The target is an SH3 domain-containing protein from an unclassified Sarcina: MSEFENNENIINDEELDEVAGGRGSSHHWKTVTCHVQRGYLALRSAPAYKRENELDQIYNGHQFKIRPDKRSGAYVWSKYHGIEGWTNSNYSR

The starting antibody Fv, numbered sequentially along each chain: VH: QVQLQESGPGLVKPSETLSLTCTVSGGSLKGYETSWIRQPPGKGLEWIGYIDGIGITNYNPSLKSRVTISVDTAKNQFSLNLNSVTAADTAVYYCARSWLTEGPTNGQYIKEIVWGQGTPVTVSS VL: DIVMTQSPLSLPVTPGEPASMSCRSSQSLLDSNGNTYLDWYLQKPGQSPQLLIYLASNRASGVSDRFSGSGSGTNFTLKISRVEAEDVGVYYCMQLGPDSDTFGPGTKVDIK

Here is the predicted structure of the unmutated complex.
């Protein structure tokens, strides 16, 4: 696990993270579901819309991970299929 | 320069299968929706179906029992098969490629679509 | 299924004058994110359809600012601020659902 160490605490990917013992921090990866009526939600290399910054495409109903504590405007730090980047948080819950 | 071109026979006999191919040049099919639309002579546009960027198909309910759309990413092509045709299936057939994702503002999508030029198909004995 | 209607079905126009046409859906096209899934296409004589307006009010790339779309819910309007001869053709609205598309019957625009 490319984490860090800890108490009652553990990682990877589905898991659980660099925070100690569930102490109410949003440093955890949270699982969310993509909600788009049509098309896809882009995983982006920067927290802004640019056609050239798409790393991957997340389709409706597919799950991915976010860091709720790492945000820039509407964008939240996300992980999908092992790739990290930004997604527009209006399209996940 | 993305271009789409329909190809296939212009004449099909009743009860046979209409098979059309759309070839994409100057662009990709990955991450796009691909669609078939038709227009009977002198009439309006009718959606046939689309296949999304991950291969899930959606068909017009009135045609669903007879239609199959497929994608061949290696050939940069997608195809329509319509079984058991009748004279009512005489139309110009269009292919289209659509791109739709979130836009630069919250809650907005950007859409781009490219249409083929259309290919006339007549169903006749 | 969503039913789309358009009015008028035939719209004679005079070059230089404004024109307006309507589209109505049997169900709201507004989603929970605030997007309205209604497109407008123009099919000029002998040509493939071309996208004019997407998501109710956004002009597609390369489309003249003489065209504007408005409306939400079930009622939609396409306006041409100054009609030109090349605007002749059939204008279709189309709804985009989560698993379907539906075209309206079209408004045929001709020069008077």
């Amino acid at each position: 696990m490319s984490e860090f160490e800890n108490n009652e605490n553990i990682i990877n990917d589905e898991e659980l993270d660099e925070v100690a013992g569930g102490r109410g921090s949003s440093h955890h990866w949270k699982t969310v579901t993509c909600h788009v009526q049509r098309g896809y939600l882009a995983l982006r290399s920067a927290p802004a819309y640019k056609r050239e910054n798409e790393l991957d495409q997340i389709y409706n109903g597919h799950q991915f991970k976010i860091r709720p504590d790492k945000r820039s405007g509407a964008y939240v730090w996300s992980k999908y299929h092992g790739i990290e980047g930004w997604t527009n948080s209006n399209y996940s819950r | 320069q993305v271009q789409l071109q329909e190809s296939g026979p212009g004449l099909v006999k009743p009860s046979e299968t209409l098979s059309l191919t759309c070839t994409v040049s100057g662009g990709s099919l990955k991450g796009y929706e691909t669609s078939w639309i038709r227009q009977p002579p002198g009439k309006g546009l009718e959606w046939i179906g689309y296949i999304d960027g991950i291969g899930i198909t959606n068909y017009n309910p009135s045609l669903k029992s007879r239609v199959t759309i497929s994608v061949d990413t290696a050939k940069n092509q997608f195809s329509l098969n319509l079984n058991s045709v009748t004279a009512a299936d005489t139309a110009v057939y269009y292919c289209a490629r659509s791109w739709l994702t979130e836009g630069p503002t919250n809650g907005q999508y950007i859409k781009e679509i490219v249409w083929g030029q259309g290919t006339p198909v007549t169903v006749s004995s | 299924d969503i039913v789309m209607t358009q009015s008028p079905l035939s719209l004679p126009v005079t070059p230089g004058e404004p024109a307006s046409m309507s589209c109505r859906s049997s169900q709201s096209l507004l989603d929970s994110n605030g997007n309205t899934y209604l497109d407008w296409y123009l099919q000029k004589p002998g040509q493939s359809p071309q996208l004019l307006i997407y998501l109710a009010s956004n002009r597609a790339s390369g489309v003249s600012d003489r065209f504007s779309g408005s409306g939400s819910g079930t009622n939609f309007t396409l306006k041409i601020s100054r009609v030109e001869a090349e605007d002749v053709g059939v204008y279709y609205c189309m709804q985009l659902g989560p698993d379907s598309d539906t075209f309206g019957p079209g408004t045929k625009v001709d020069i008077k």

All structures and effects here are computed by structure prediction, and none is confirmed by experiment.

The first candidate, heavy L100G with light G97R, gives a large predicted loss. Heavy L100 in CDR-H3 rests against target R38 and shares a backbone hydrogen bond with target Y40, whereas glycine hardly reaches the surface. In CDR-L3, light R97 contacts target Q37 but drops the glycine's backbone bond to target R38. Both mutations plausibly loosen the hold on that arginine, and the starting design remains the template.

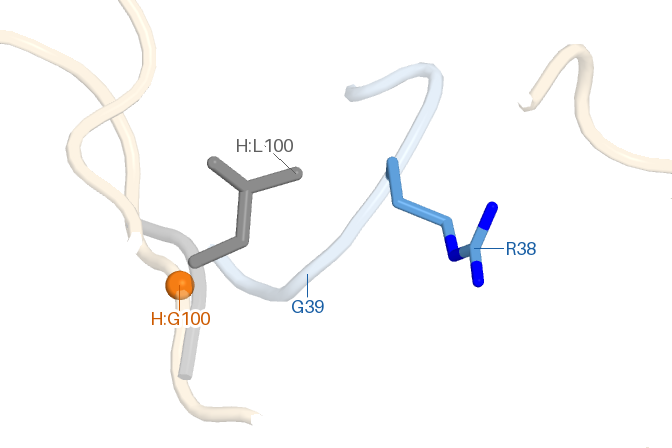
Heavy L100G is shown near target R38 and G39, with the old side chain gray, the new one orange and target residues blue. Here and below, any dashes link polar atoms that lie close in one sampled model; the text follows the consensus of the predictions, so the two can differ.

Heavy E33Q with light N33I/G97W is predicted to be strongly deleterious. In the template, heavy E33 forms a salt bridge with target R38, light G97 bonds to the same arginine, and light N33 touches target Y91. The candidate cannot be placed reliably on the target, so there are no new contacts to interpret.

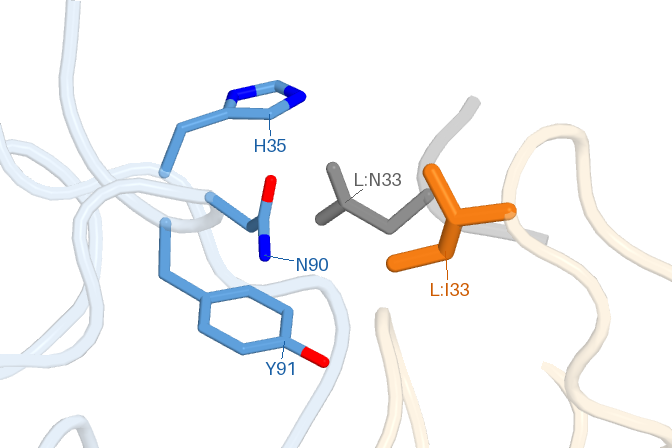
Light N33I is shown with target H35, N90 and Y91.

Predicted binding is greatly reduced by heavy G31Q/E33Q/G53L. The former glycines gain contacts: heavy Q31 in CDR-H1 hydrogen bonds to target Q57, and heavy L53 in CDR-H2 lies against target Y40 and Y59. Heavy Q33, however, offers target R38 only a neutral hydrogen bond in place of a salt bridge. The missing charge may outweigh the additions.

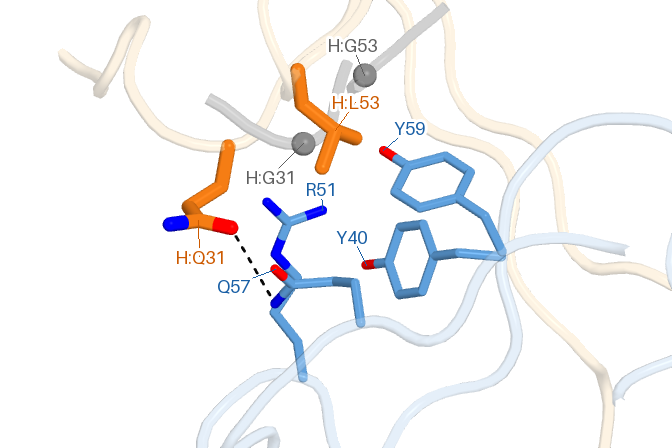
Heavy G31Q/G53L appears with target Y40, R51, Q57 and Y59.

Combining heavy E102G with light Y37V brings a large predicted loss. Heavy E102 pairs with target R44, bonds to the backbone of target A42 and leans on target Y91; glycine replaces all this with a backbone bond to target Y40. In CDR-L1, light V37 loses the tyrosine's contact with target Q37 and R38. Either truncation could be costly.

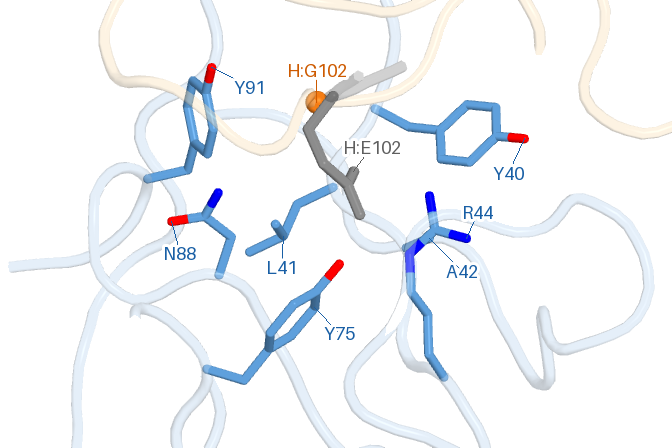
Heavy E102G is drawn among target Y40, L41, A42, R44, Y75, N88 and Y91.

Heavy Y109M with light N35H is predicted to be beneficial and becomes the template. Flexible heavy M109 stays against target Y91 while letting go of target V36, and light H35 preserves the hydrogen bond to target Y91. Elsewhere, heavy G31 and Y32 gain bonds to target Q57 and R51, respectively. The benefit may be indirect, since the mutated residues' own contacts do not explain it.

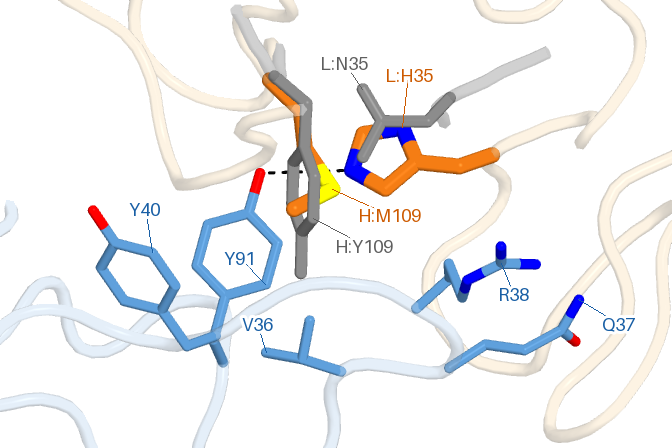
Heavy Y109M and light N35H are shown with target V36, Q37, R38, Y40 and Y91.

With light G97Q/S100Y, predicted binding is reduced. Both original CDR-L3 residues hydrogen bond to target R38 through their backbones. Light Q97 bonds to target Q37 instead, and light Y100 finds no lasting partner. Larger side chains may shift the loop into a shape less suited to the arginine.

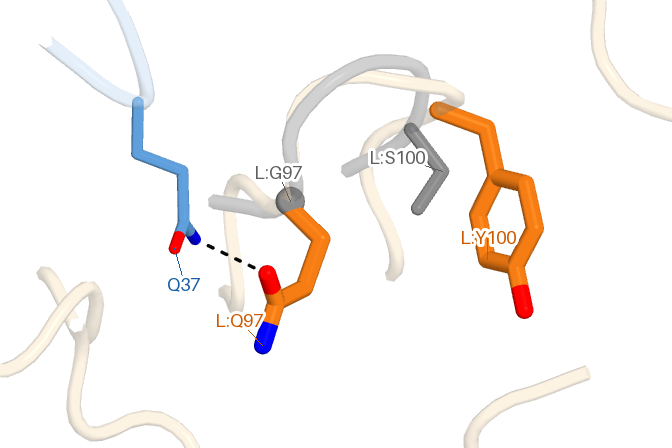
Light G97Q/S100Y appears with target Q37.

A large predicted loss follows heavy Y50Q/I110W with light D31T. In the template, heavy Y50 flanks target R38, heavy I110 meets target Y49, and light D31 touches target Q37. No dependable binding geometry emerges for the candidate, which leaves the cause unresolved.

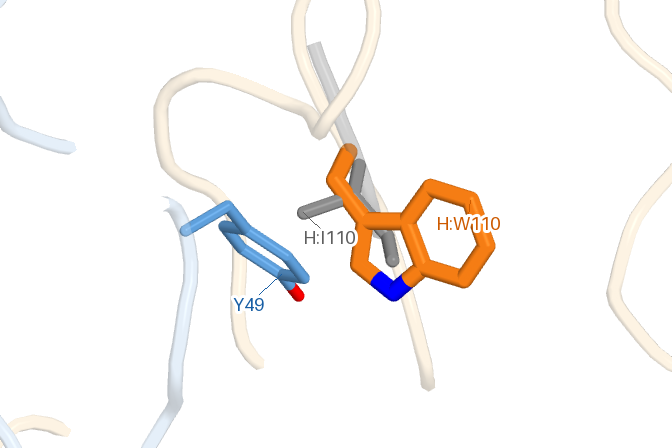
Heavy I110W is shown with target Y49.

Heavy G31R/I54V/G103A is predicted to be strongly deleterious. Heavy R31 adds a salt bridge to target D56 and keeps the backbone bond to target Q57, while heavy V54 maintains contact with target Y59. Heavy position 103 goes from grazing target Y49 and Y75 to grazing target N88. These contacts do not account for the loss, though the glycines may permit loop conformations that other residues resist.

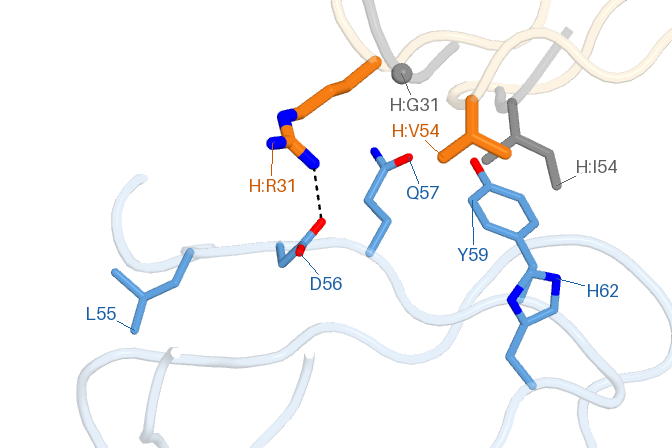
Heavy G31R/I54V is drawn with target L55, D56, Q57, Y59 and H62.

Heavy E102Y/P104W with light N33Y sharply reduces predicted binding. Heavy Y102 settles against target V36, Y40 and Y91 but gives up the salt bridge to target R44 and the bond to target A42. Heavy W104 still meets target Y49, and light Y33 still bonds to target R93. Removal of the acid, shared with the heavy E102G candidate, is a likely contributor.

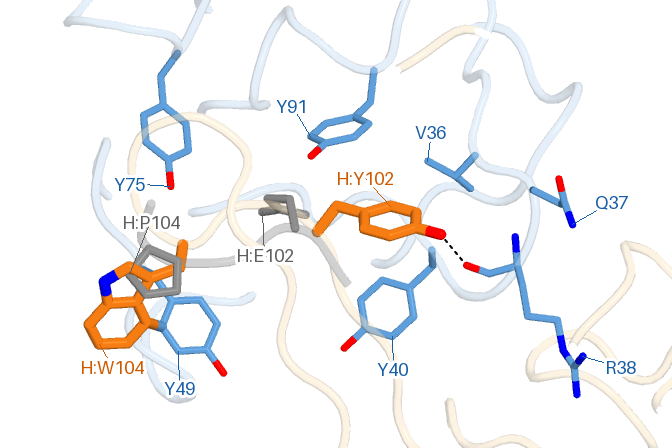
Heavy E102Y/P104W appears among target V36, Q37, R38, Y40, Y49, Y75 and Y91.

Heavy L100I/N106P yields a predicted gain, and both mutations join the template. Heavy I100 preserves the leucine's contact with target R38 and G39 and its backbone bond to target Y40. Heavy P106 trades a hydrogen bond to target N90 for contact with target A74, while heavy E33 gains a bond to the backbone of target G39. Proline and branched isoleucine both restrict backbone motion, so they may steady CDR-H3.

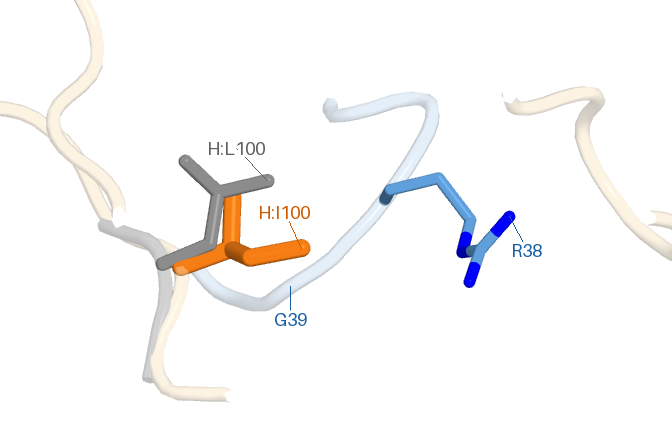
Heavy L100I is shown beside target R38 and G39.

The candidate heavy I100E/P104T is predicted to be deleterious. Heavy E100 retains the backbone bond to target Y40 and touches target R38, but forms no salt bridge and loses target G39. Heavy T104 meets target Y49 as proline does. Heavy E33 and Y50 also lose bonds to target G39 and R38, respectively, suggesting that another acid beside the arginine disturbs an existing network.

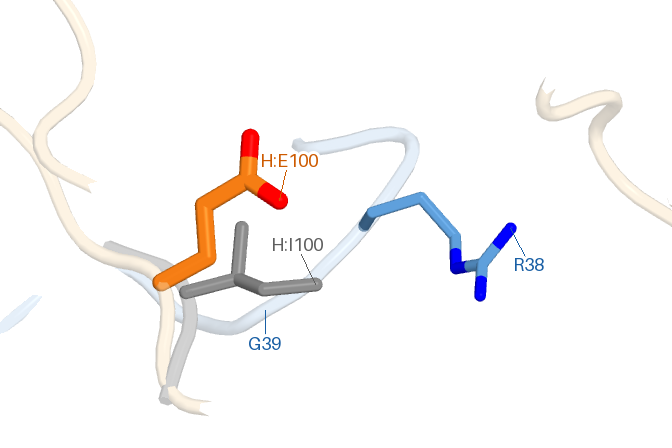
Heavy I100E is drawn with target R38 and G39.

Predicted binding is much reduced with heavy G103N/E112D. Heavy position 103 remains marginal, brushing target N88 instead of target Y49. Heavy D112 keeps its charge but loses the salt bridge to target R51, probably because aspartate is one methylene shorter. Replacing the glycine may add to the cost.

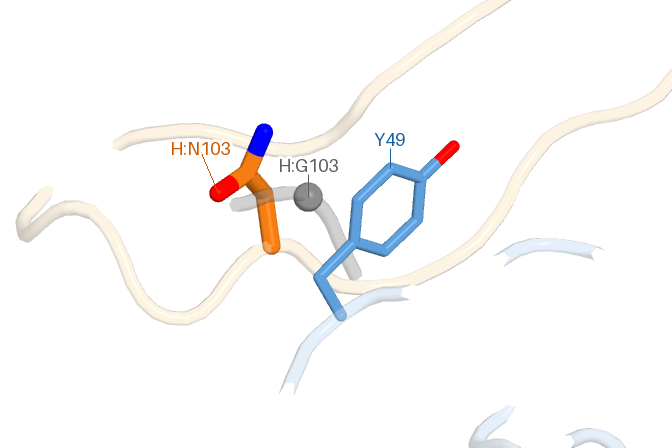
Heavy G103N appears with target Y49.

For heavy E33D/I100H with light L96W, the result is a large predicted loss. Heavy D33 still pairs with target R38 but no longer bonds to target G39, and heavy H100 keeps the isoleucine's contacts. The backbone bond at light position 96 moves from target Q37 to target R38, while heavy Y50 and light G97 lose their bonds to that arginine. A shorter acid and bulkier neighbours may distort its pocket.

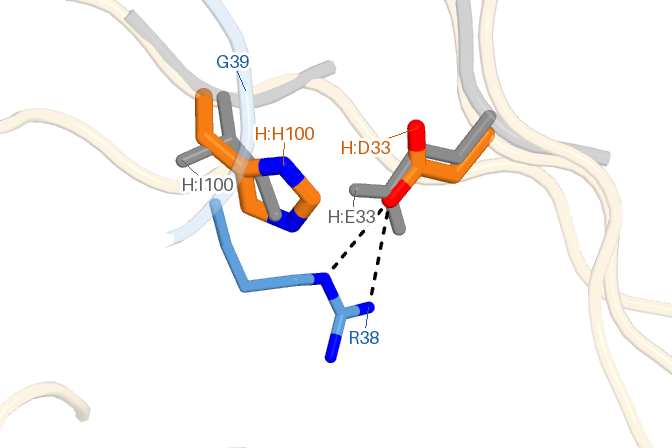
Heavy E33D/I100H is shown with target R38 and G39.

Predicted binding is improved by heavy I54S/E102D with light Y37W, which becomes the template. Heavy D102 keeps the salt bridge to target R44 and the bond to target A42, and adds a backbone hydrogen bond to target R44. Heavy S54 still touches target Y59, and light W37 covers target Q37 and R38 as tyrosine does. The shorter acid may draw the loop closer and the broader ring may fit better, but their contributions cannot be separated.

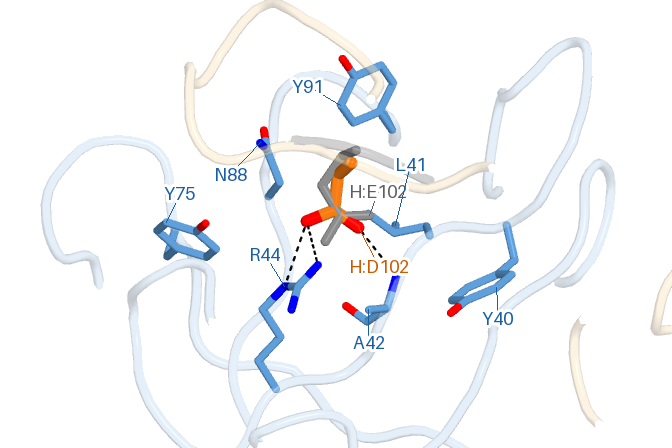
Heavy E102D is drawn among target Y40, L41, A42, R44, Y75, N88 and Y91.

Heavy S54A/W99L/Q108T is predicted to be neutral, so the template stays. Heavy A54 retains contact with target Y59, and heavy T108 retains a backbone bond to target Y91. Heavy L99 still lies against target Y40 and R51, without the tryptophan's hydrogen bond or its reach to target Y49. Heavy E112 loses its salt bridge, but new bonds from heavy Y32 to target R51 and from heavy M109 to target Y91 may compensate.

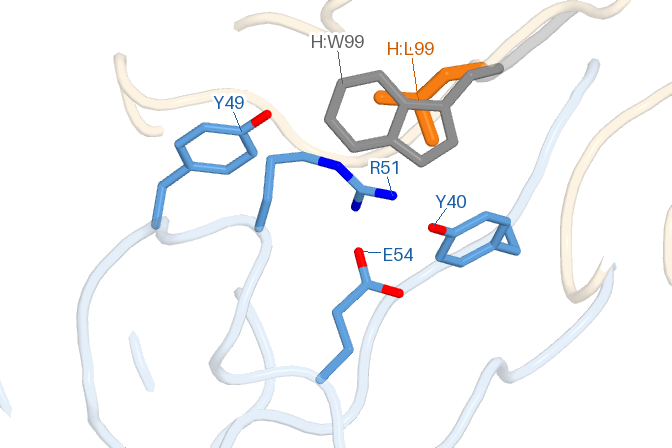
Heavy W99L appears with target Y40, Y49, R51 and E54.

Heavy G31N/G103Q produces a large predicted loss. Where the glycines only skim the surface, heavy N31 bonds to target Q57 and the backbone of heavy Q103 bonds to target N88. Meanwhile, hydrogen bonds disappear between heavy E33 and target G39, heavy D102 and target R44, and light G97 and target R38. The new contacts seem to come at the expense of more valuable ones.

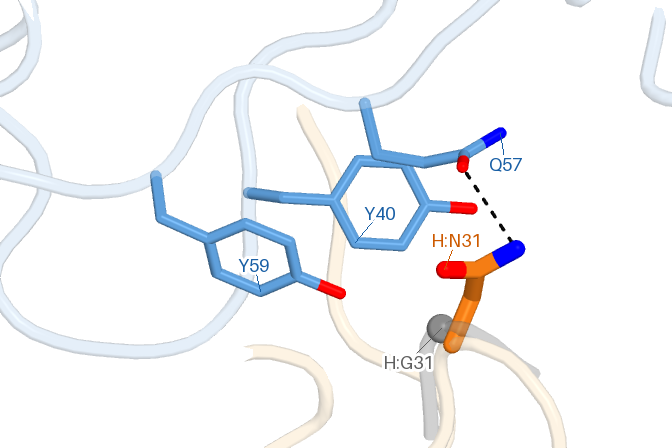
Heavy G31N is shown with target Y40, Q57 and Y59.

The best design carries heavy I54S/L100I/E102D/N106P/Y109M and light N35H/Y37W, with a confidently modelled interface and a large predicted gain over the start.

Its sequence is: VH: QVQLQESGPGLVKPSETLSLTCTVSGGSLKGYETSWIRQPPGKGLEWIGYIDGSGITNYNPSLKSRVTISVDTAKNQFSLNLNSVTAADTAVYYCARSWITDGPTPGQMIKEIVWGQGTPVTVSS VL: DIVMTQSPLSLPVTPGEPASMSCRSSQSLLDSNGHTWLDWYLQKPGQSPQLLIYLASNRASGVSDRFSGSGSGTNFTLKISRVEAEDVGVYYCMQLGPDSDTFGPGTKVDIK

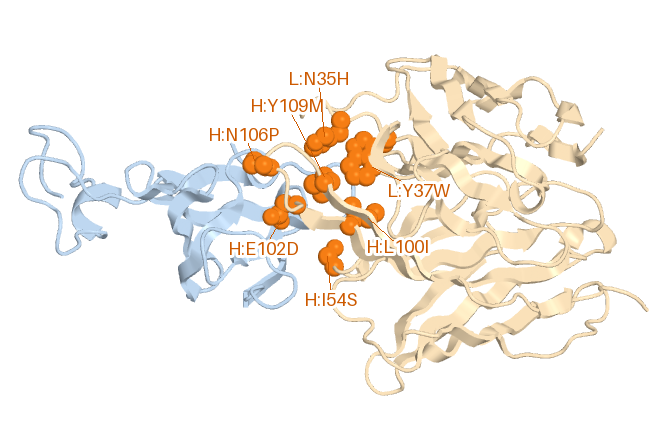
The whole final complex shows the target in pale blue and the binder in pale orange, with side chains that differ from the start as orange spheres.

The predictions favor a binder that surrounds target R38 with acids at heavy E33 and light D101, aromatic rings at heavy 50 and light 37, and the backbone of light G97. Along the adjoining target strand, they favor an aliphatic residue at heavy 100, backbone-bonded to target Y40, and an acid at heavy 102 facing target R44, aspartate in the best design. Hydrophobic side chains suit heavy 99, against target Y40 and R51, and heavy 109, against target Y91. The best design also has prolines at heavy 104 and 106 and a glutamate at heavy 112 long enough to reach target R51, while heavy 54 tolerates small residues.

Because every candidate combines mutations, these preferences remain inferences. The predictions argue against removing the charge at heavy 33 or 102, shortening the acid at heavy 33 or 112, and replacing the glycines at heavy 31, heavy 103 or light 97, even when a larger residue gains contacts of its own.